# Side-chain swaps in a minibinder for phosphoglycolate phosphatase

The target was phosphoglycolate phosphatase from Pseudomonadota.

Target sequence: MPIKHIAFDLDGTLIDSEHLMKYSWDKTTKELNINCGFNEYRKYIGLPFEIILEKLNLHKMNTEISEKYFESNAKNIELIHLNKGVQEILNFLDKYSITYSIVTSKPRSNTLEVLKYFNLPINFFVSSDDVKYGKPYPDSMKLIMDNFNIQEDDIIYVGDMMVDLSFAINSKVKFVHYVSGKGKIFNNNLIANYKSIDHLCDLKDFTQTKDS

Starting binder: DEVDLIEILKEIVDIIEEVPKKHKSEKTRKLFAEIYDSIHRVLQGDEDSFDELLEALLELAEETEDEELRKKFRKAGAKIAKEAKEMQEEEED

This is the structural model for those sequences.
């Protein structure tokens, strides 16, 4: 059976948001007089924001940090770029009646602003606000399967971080690694077990491997 | 060996999904959550992650009344212990 659905991570996969994240983090930590640089925060990007703050020992200031950080993200959205091939791959998927969605650790309101800013035709997504347990727990993928009436074998998940691979394994879905180029640690031996792409239109090849 | 690890992790996910909903206690549900987190930490290479995964599997084996599922959890635990030992030996070489 051919693939029926592609689920995408947002940050690092559909969009390049690192400059915005750095700007917002640097501004937030300066305003709150927090000694924790972007490189320390960067190690954990991809996890739910609350979990990142726990790993950085900043969870006691969660409300103050979250409010300033995500407000800055919303106000400076022009610092985000679409990755190569986004519009082309979504047009291809529409042409062949392959549905698609987003699974993101970004809050719902910030996700909506990105989708509006780039005029992306995403009809269904699961944000950090929509589930109690985000990636790497399989909960978000279960919402995708229920919404589209599809099963694990119908789905490819595309992401750029180790948490995305873990999410795919825990969800029992196929995984394609997008190379974001951000220098994040990804076990090279594990990459050898999965196909990596650096242009989203390369996903076209994976829709045909399931027709055979 | 990384191919073997990923296949073992997928097997673990299959086993926990075989547990019938009516047999899922609150303790069992918490152990499933620990399994999902431990799988991520194993893939990430976090220290002690193999031990944490093994402990969760053995606790599930003790909580499981179904003999066939108990055997599957113990077998998966044995595979994880073997992979942890092999990876430790590679680091020493």
């Amino acid at each position: 059976m051919p693939i029926k659905h592609i689920a995408f991570d947002l940050d690092g996969t559909l969009i390049d948001s690192e400059h915005l994240m750095k700007y917002s983090w640097d501004k937030t930590t300066k305003e709150l007089n927090i000694n924790c640089g972007f490189n320390e925060y960067r190690k954990y990007i991809g996890l739910p924001f609350e979990i990142i703050l726990e790993k950085l020992n900043l969870h006691k200031m969660n409300t103050e940090i979250s409010e300033k950080y995500f407000e800055s993200n919303a106000k400076n959205i022009e610092l985000i770029h679409l990755n190569k091939g986004v519009q082309e791959i979504l047009n291809f998927l529409d042409k062949y009646s392959i549905t698609y969605s987003i699974v993101t650790s970004k809050p719902r309101s910030n996700t909506l602003e990105v989708l509006k800013y780039f005029n992306l035709p995403i009809n269904f997504f699961v944000s950090s606000d929509d589930v109690k347990y985000g990636k790497p727990y399989p909960d978000s993928m279960k919402l995708i399967m229920d919404n589209f009436n599809i099963q694990e074998d119908d789905i490819i998940y595309v992401g750029d971080m180790m948490v995305d691979l873990s999410f795919a394994i825990n969800s029992k879905v196929k995984f394609v690694h997008y190379v974001s180029g951000k220098g994040k640690i990804f076990n090279n031996n594990l990459i050898a077990n999965y196909k990596s792409i650096d242009h989203l239109c390369d996903l076209k090849d994976f829709t045909q491997t399931k027709d055979s | 060996d990384e191919v073997d690890l990923i296949e073992i992790l997928k097997e673990i996910v299959d086993i926990i999904e075989e547990v019938p909903k009516k047999h899922k206690s609150e303790k069992t549900r918490k152990l499933f959550a620990e399994i999902y987190d431990s799988i991520h930490r194993v893939l990430q290479g976090d220290e002690d992650s193999f031990d944490e995964l093994l402990e969760a599997l053995l606790e599930l084996a003790e909580e499981t009344e179904d003999e066939e599922l108990r055997k599957k959890f113990r077998k998966a635990g044995a595979k994880i212990a073997k992979e942890a030992k092999e990876m430790q030996e590679e680091e020493e070489d």

All structures and binding effects here were computed, not measured, and could be mistaken.

## I6V+V13L+Y36S

Under I6V+V13L+Y36S, the interface was predicted to become far weaker. On the binder's first helix, I6 had rested against target L190, N193 and Y194, and V13 against N170 and K172. On its second, Y36 had met target Y137, P138 and N170. Serine probably could not replace that ring, but with no reliable pose, the blame stayed shared. The start remained the running best.

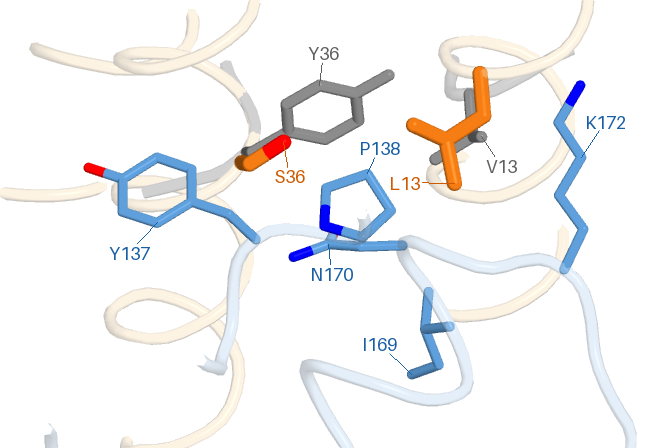
Y36S and V13L near target Y137, P138, N170 and K172, with old side chains gray, new ones orange and target residues blue. The close-ups each come from a single predicted structure, whose polar contacts are dashed; the text follows the consensus of the predictions, so the two can differ.

## E2I+D14E+E17Q

The predicted effect of E2I+D14E+E17Q, against the running best, was a large reduction in binding. Binder I2 kept target L190 but lost the glutamate's hydrogen bond to N189. E14 retained the salt bridge to target K172, while neutral Q17 offered that lysine a hydrogen bond instead of a charge. Either lost interaction might have mattered, and the swaps were dropped.

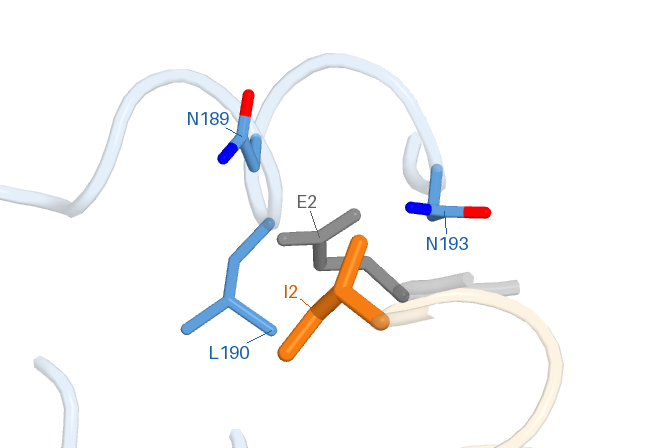
E2I beside target N189, L190 and N193.

## E2Q+V13Y+Q44K

Next came E2Q+V13Y+Q44K, and the predicted call was much reduced binding. Binder E2 lost its charge near target N189, V13 grew bulky beside N170 and K172, and Q44, which only grazed M162, became positive. Crowding at position 13 was plausible, but no trustworthy pose emerged to check it. None was kept.

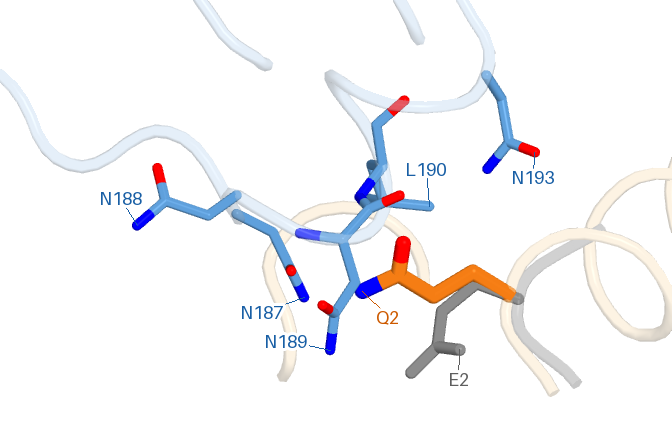
E2Q, laid onto the earlier pose, near target N189 and L190.

## E17Y+T28V+S49A

In the E17Y+T28V+S49A variant, the modelled interaction was strengthened, making this the running best. Binder E17 had formed a salt bridge with target K172 while sitting near the like-charged E152. Tyrosine removed that clash of charges, lay against K172 and hydrogen-bonded to the backbone of N170, though binder L43 lost target I169.

Binder positions 28 and 49 made no lasting target contact, but could have influenced the fold, so the gain belonged to the group.

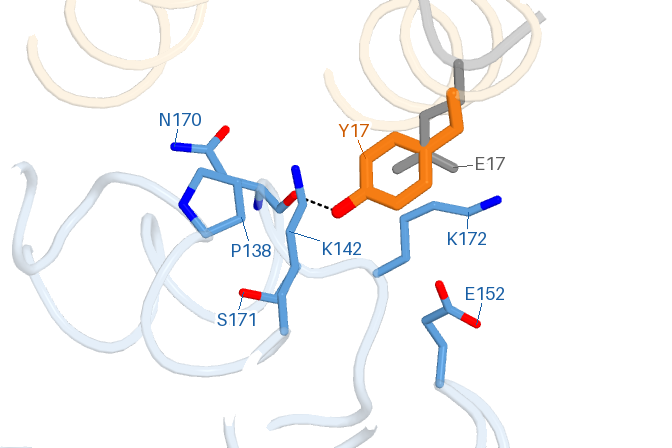
E17Y among target E152, N170 and K172.

## L43F

For L43F, the result was a large predicted loss relative to the running best. This second-helix leucine had fitted against target S166 and L190. The phenylalanine met P136, Y137 and N170 instead, with the binder docked differently. Perhaps the ring was too big for the original site. Leucine stayed.

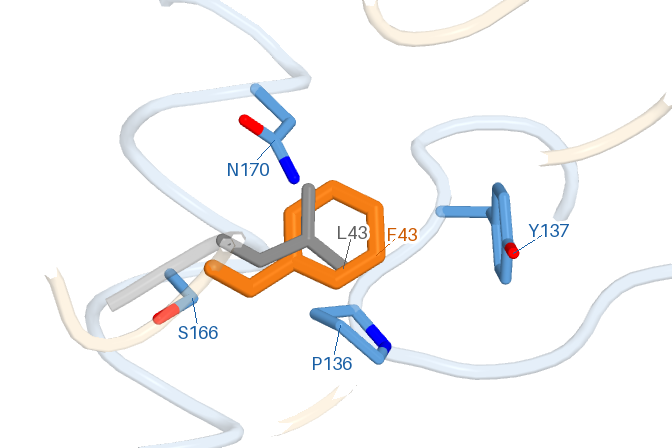
L43F near target P136, Y137, S166 and N170, with the old binder laid onto the new pose.

## K10A+V13L+Y17F

With K10A+V13L+Y17F, the computed verdict was severe impairment, and the swaps were discarded. Binder K10 had only brushed the target. In a changed pose, position 13 left target I169, N170 and K172 for P136, while F17, lacking the hydroxyl that could bond to N170, moved to Y137. Enlarging V13 had again accompanied a loss, though never on its own.

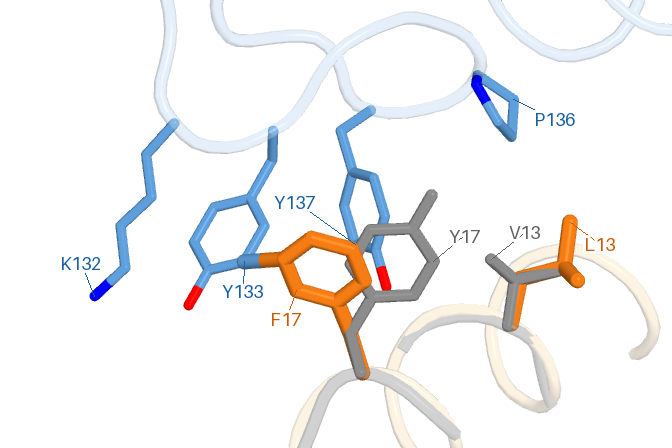
Y17F and V13L near target P136 and Y137, with the old binder laid onto the new pose.

## V3A+I6L+Y17D

Under V3A+I6L+Y17D, the predicted interface became neither clearly stronger nor weaker, so the running best stood. Binder A3 withdrew somewhat from target N193, while L6 reached it and kept L190 and Y194. D17 restored both the salt bridge to K172 and the nearness to E152. The changes may have been individually mild or may have cancelled.

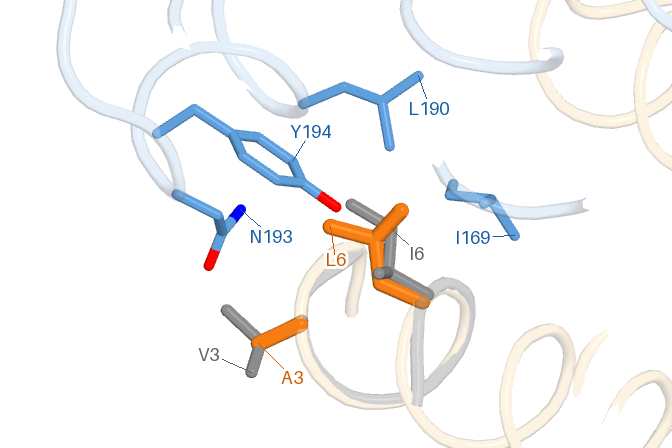
I6L and V3A near target L190, N193 and Y194.

## I6L

The modelled effect of I6L alone was roughly neutral. Leucine covered target L190 and Y194 as isoleucine had and added N193, while binder K10 gained a hydrogen bond to Y194. Apparently either nonpolar isomer suited this patch, and the extra contacts brought no evident benefit. I6 was retained.

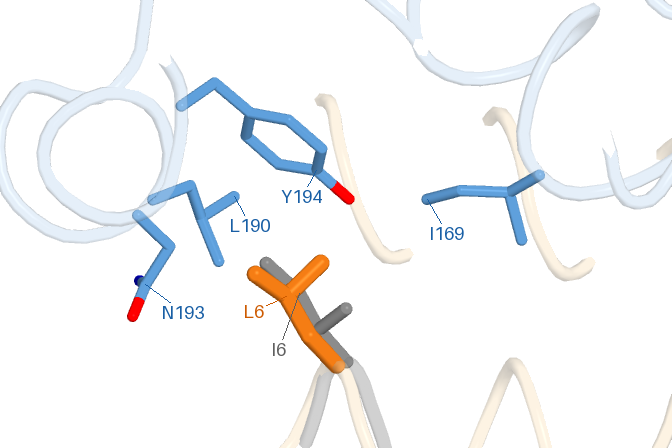
I6L against target L190, N193 and Y194.

## A33R

Then came A33R, predicted to enhance binding, and it joined the running best. The alanine, on the binder's second helix, had scarcely reached target Y137. Arginine lay against both Y133 and Y137 and hydrogen-bonded to Y133, while binder Q44 settled onto target M162. A long side chain with a flat, charged tip suits aromatic neighbours, which probably explained this single-swap gain.

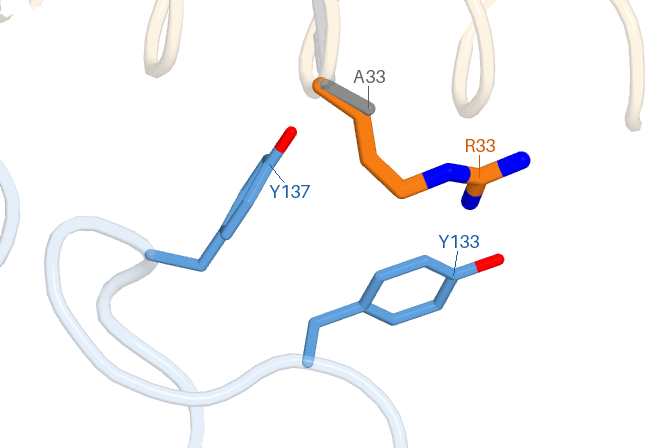
A33R beside target Y133 and Y137.

## V3A+E34R+D37W

In the V3A+E34R+D37W variant, the computed interaction grew stronger, and all three swaps were carried forward. Binder D37 had only skimmed target Y137, whereas tryptophan spread across L47, K55, P136 and Y137. Its broad ring could cover nonpolar surface that a short acid could not.

Binder A3 loosened its touch on target N193, and position 34 stayed out of steady contact. Binder L43 regained target I169, while it and H40 lost M162. Tryptophan was the likeliest contributor, but was never tested alone.

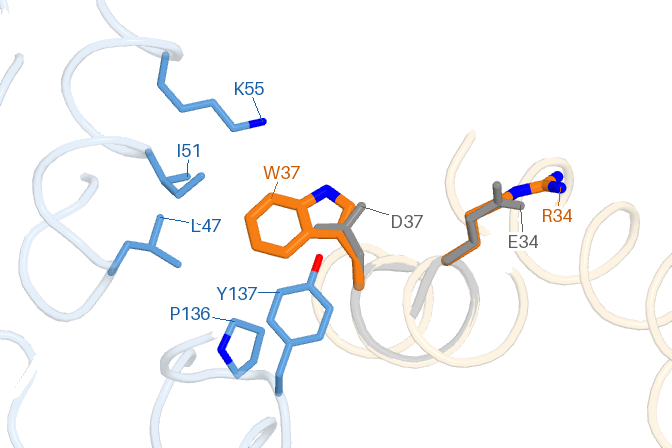
D37W and E34R, with target L47, K55, P136 and Y137.

## I6L+Y17D+L58E

For I6L+Y17D+L58E, the prediction was approximate parity with the running best, which was kept. Binder L6 met the same target residues as I6, and D17 traded the tyrosine's contacts for a salt bridge to K172. Position 58, on the third helix, had no regular target contact either way. Binder V13 lost target I169 without apparent cost.

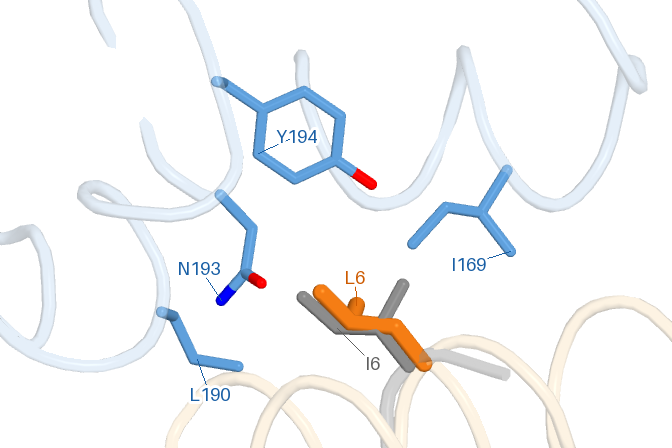
I6L beside target L190, N193 and Y194.

## Y17D

With Y17D alone, the predicted verdict was essentially no change, and tyrosine stayed. Aspartate gave up the hydrogen bond to target N170 and the packing on K172, but paired with that lysine's charge despite nearby E152. The site seemed to accept either solution, which also cautioned against crediting the earlier E17Y+T28V+S49A gain simply to relieved repulsion.

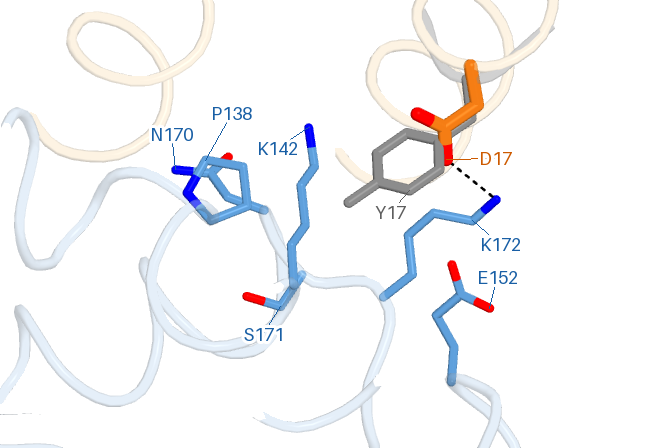
Y17D among target E152, N170 and K172.

## E2D+I6T+Y17W

Under E2D+I6T+Y17W, the interface was expected to become much weaker, and the design was set aside. The swaps shortened binder E2 beside target N189 and L190, put a polar group at position 6 against L190 and Y194, and enlarged the ring by K172. Poorer nonpolar packing at position 6 was one possible cause, but the pose was too uncertain to tell.

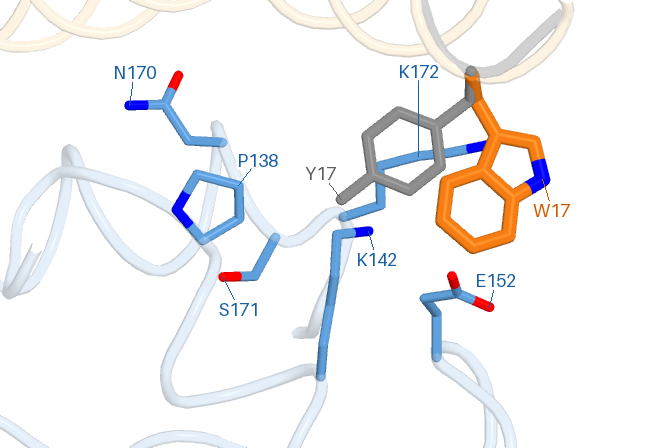
Y17W, laid onto the earlier pose, near target E152, N170 and K172.

## R33V

The predicted effect of R33V was a steep drop in binding, so arginine stayed. Its contacts with target Y133 and Y137 vanished, and in a different pose valine only grazed G46, P48, K135 and V163. Lost reach may not have been the whole story, since alanine had served in earlier designs. Valine's branching, less comfortable in a helix, might also have hurt.

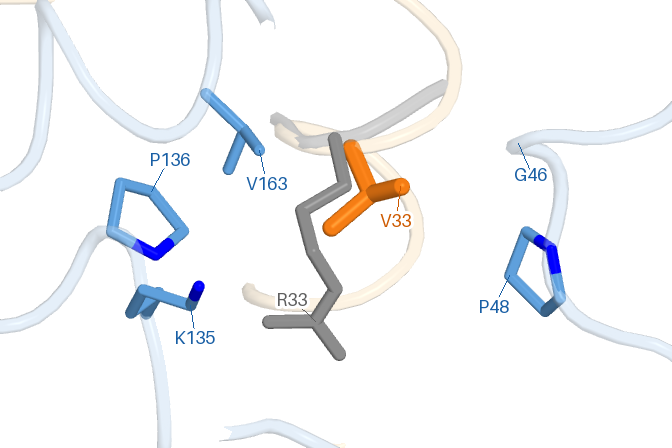
R33V near target G46, P48, K135 and V163, with the old binder laid onto the new pose.

## I6V+L9M+Y17F

For I6V+L9M+Y17F, the predicted call was greatly reduced binding, and nothing was kept. Binder position 6 shrank beside target L190, N193 and Y194, position 17 lost its hydroxyl near N170, and methionine replaced a leucine that had hardly reached I169. I6V and Y17F had each appeared in an earlier losing design, but without a dependable pose or single swaps, the cause remained open.

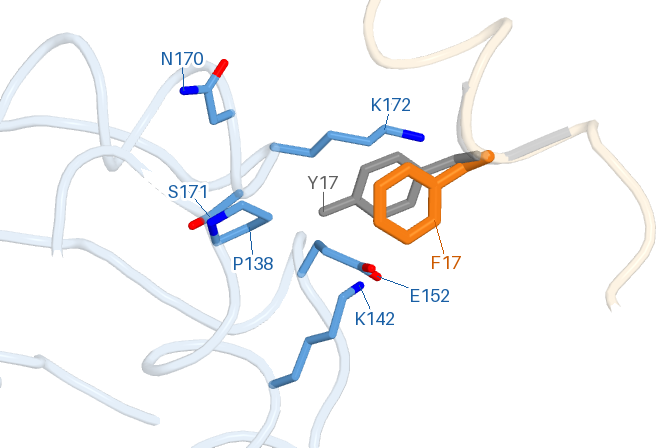
Y17F, laid onto the earlier pose, near target E152, N170 and K172.

## What the predictions favored

The best design combined V3A+E17Y+T28V+A33R+E34R+D37W+S49A. It had a confidently modelled interface and was predicted to bind far better than the start.

Final binder: DEADLIEILKEIVDIIYEVPKKHKSEKVRKLFRRIYWSIHRVLQGDEDAFDELLEALLELAEETEDEELRKKFRKAGAKIAKEAKEMQEEEED

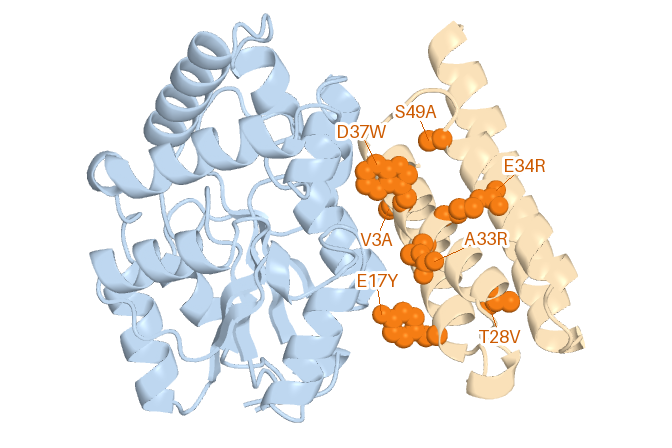
The final complex, with the target pale blue, the binder pale orange and the side chains changed from the start as orange spheres.

Along the binder's second helix, the predictions favored long or aromatic side chains around target Y137. R33 reached Y133 and had the clearest individual support, while W37 extended to L47, K55 and P136, and Y36 covered P138 and N170. H40, never varied, hydrogen-bonded to target S166, and leucine at 43 fitted against S166, I169 and L190.

Along the first helix, they favored isoleucine or leucine at 6 against target L190 and Y194, and a compact valine at 13. Around target K172, D14 supplied a salt bridge, and either tyrosine or aspartate served at 17. E2 remained beside target N189 and L190.

The clearest swaps to avoid were L43F and R33V, each a large predicted loss alone. Replacing binder E2, shrinking I6, enlarging V13, trimming Y36, or placing phenylalanine or tryptophan at 17 also accompanied large predicted losses, but only in combinations, so those warnings were less certain.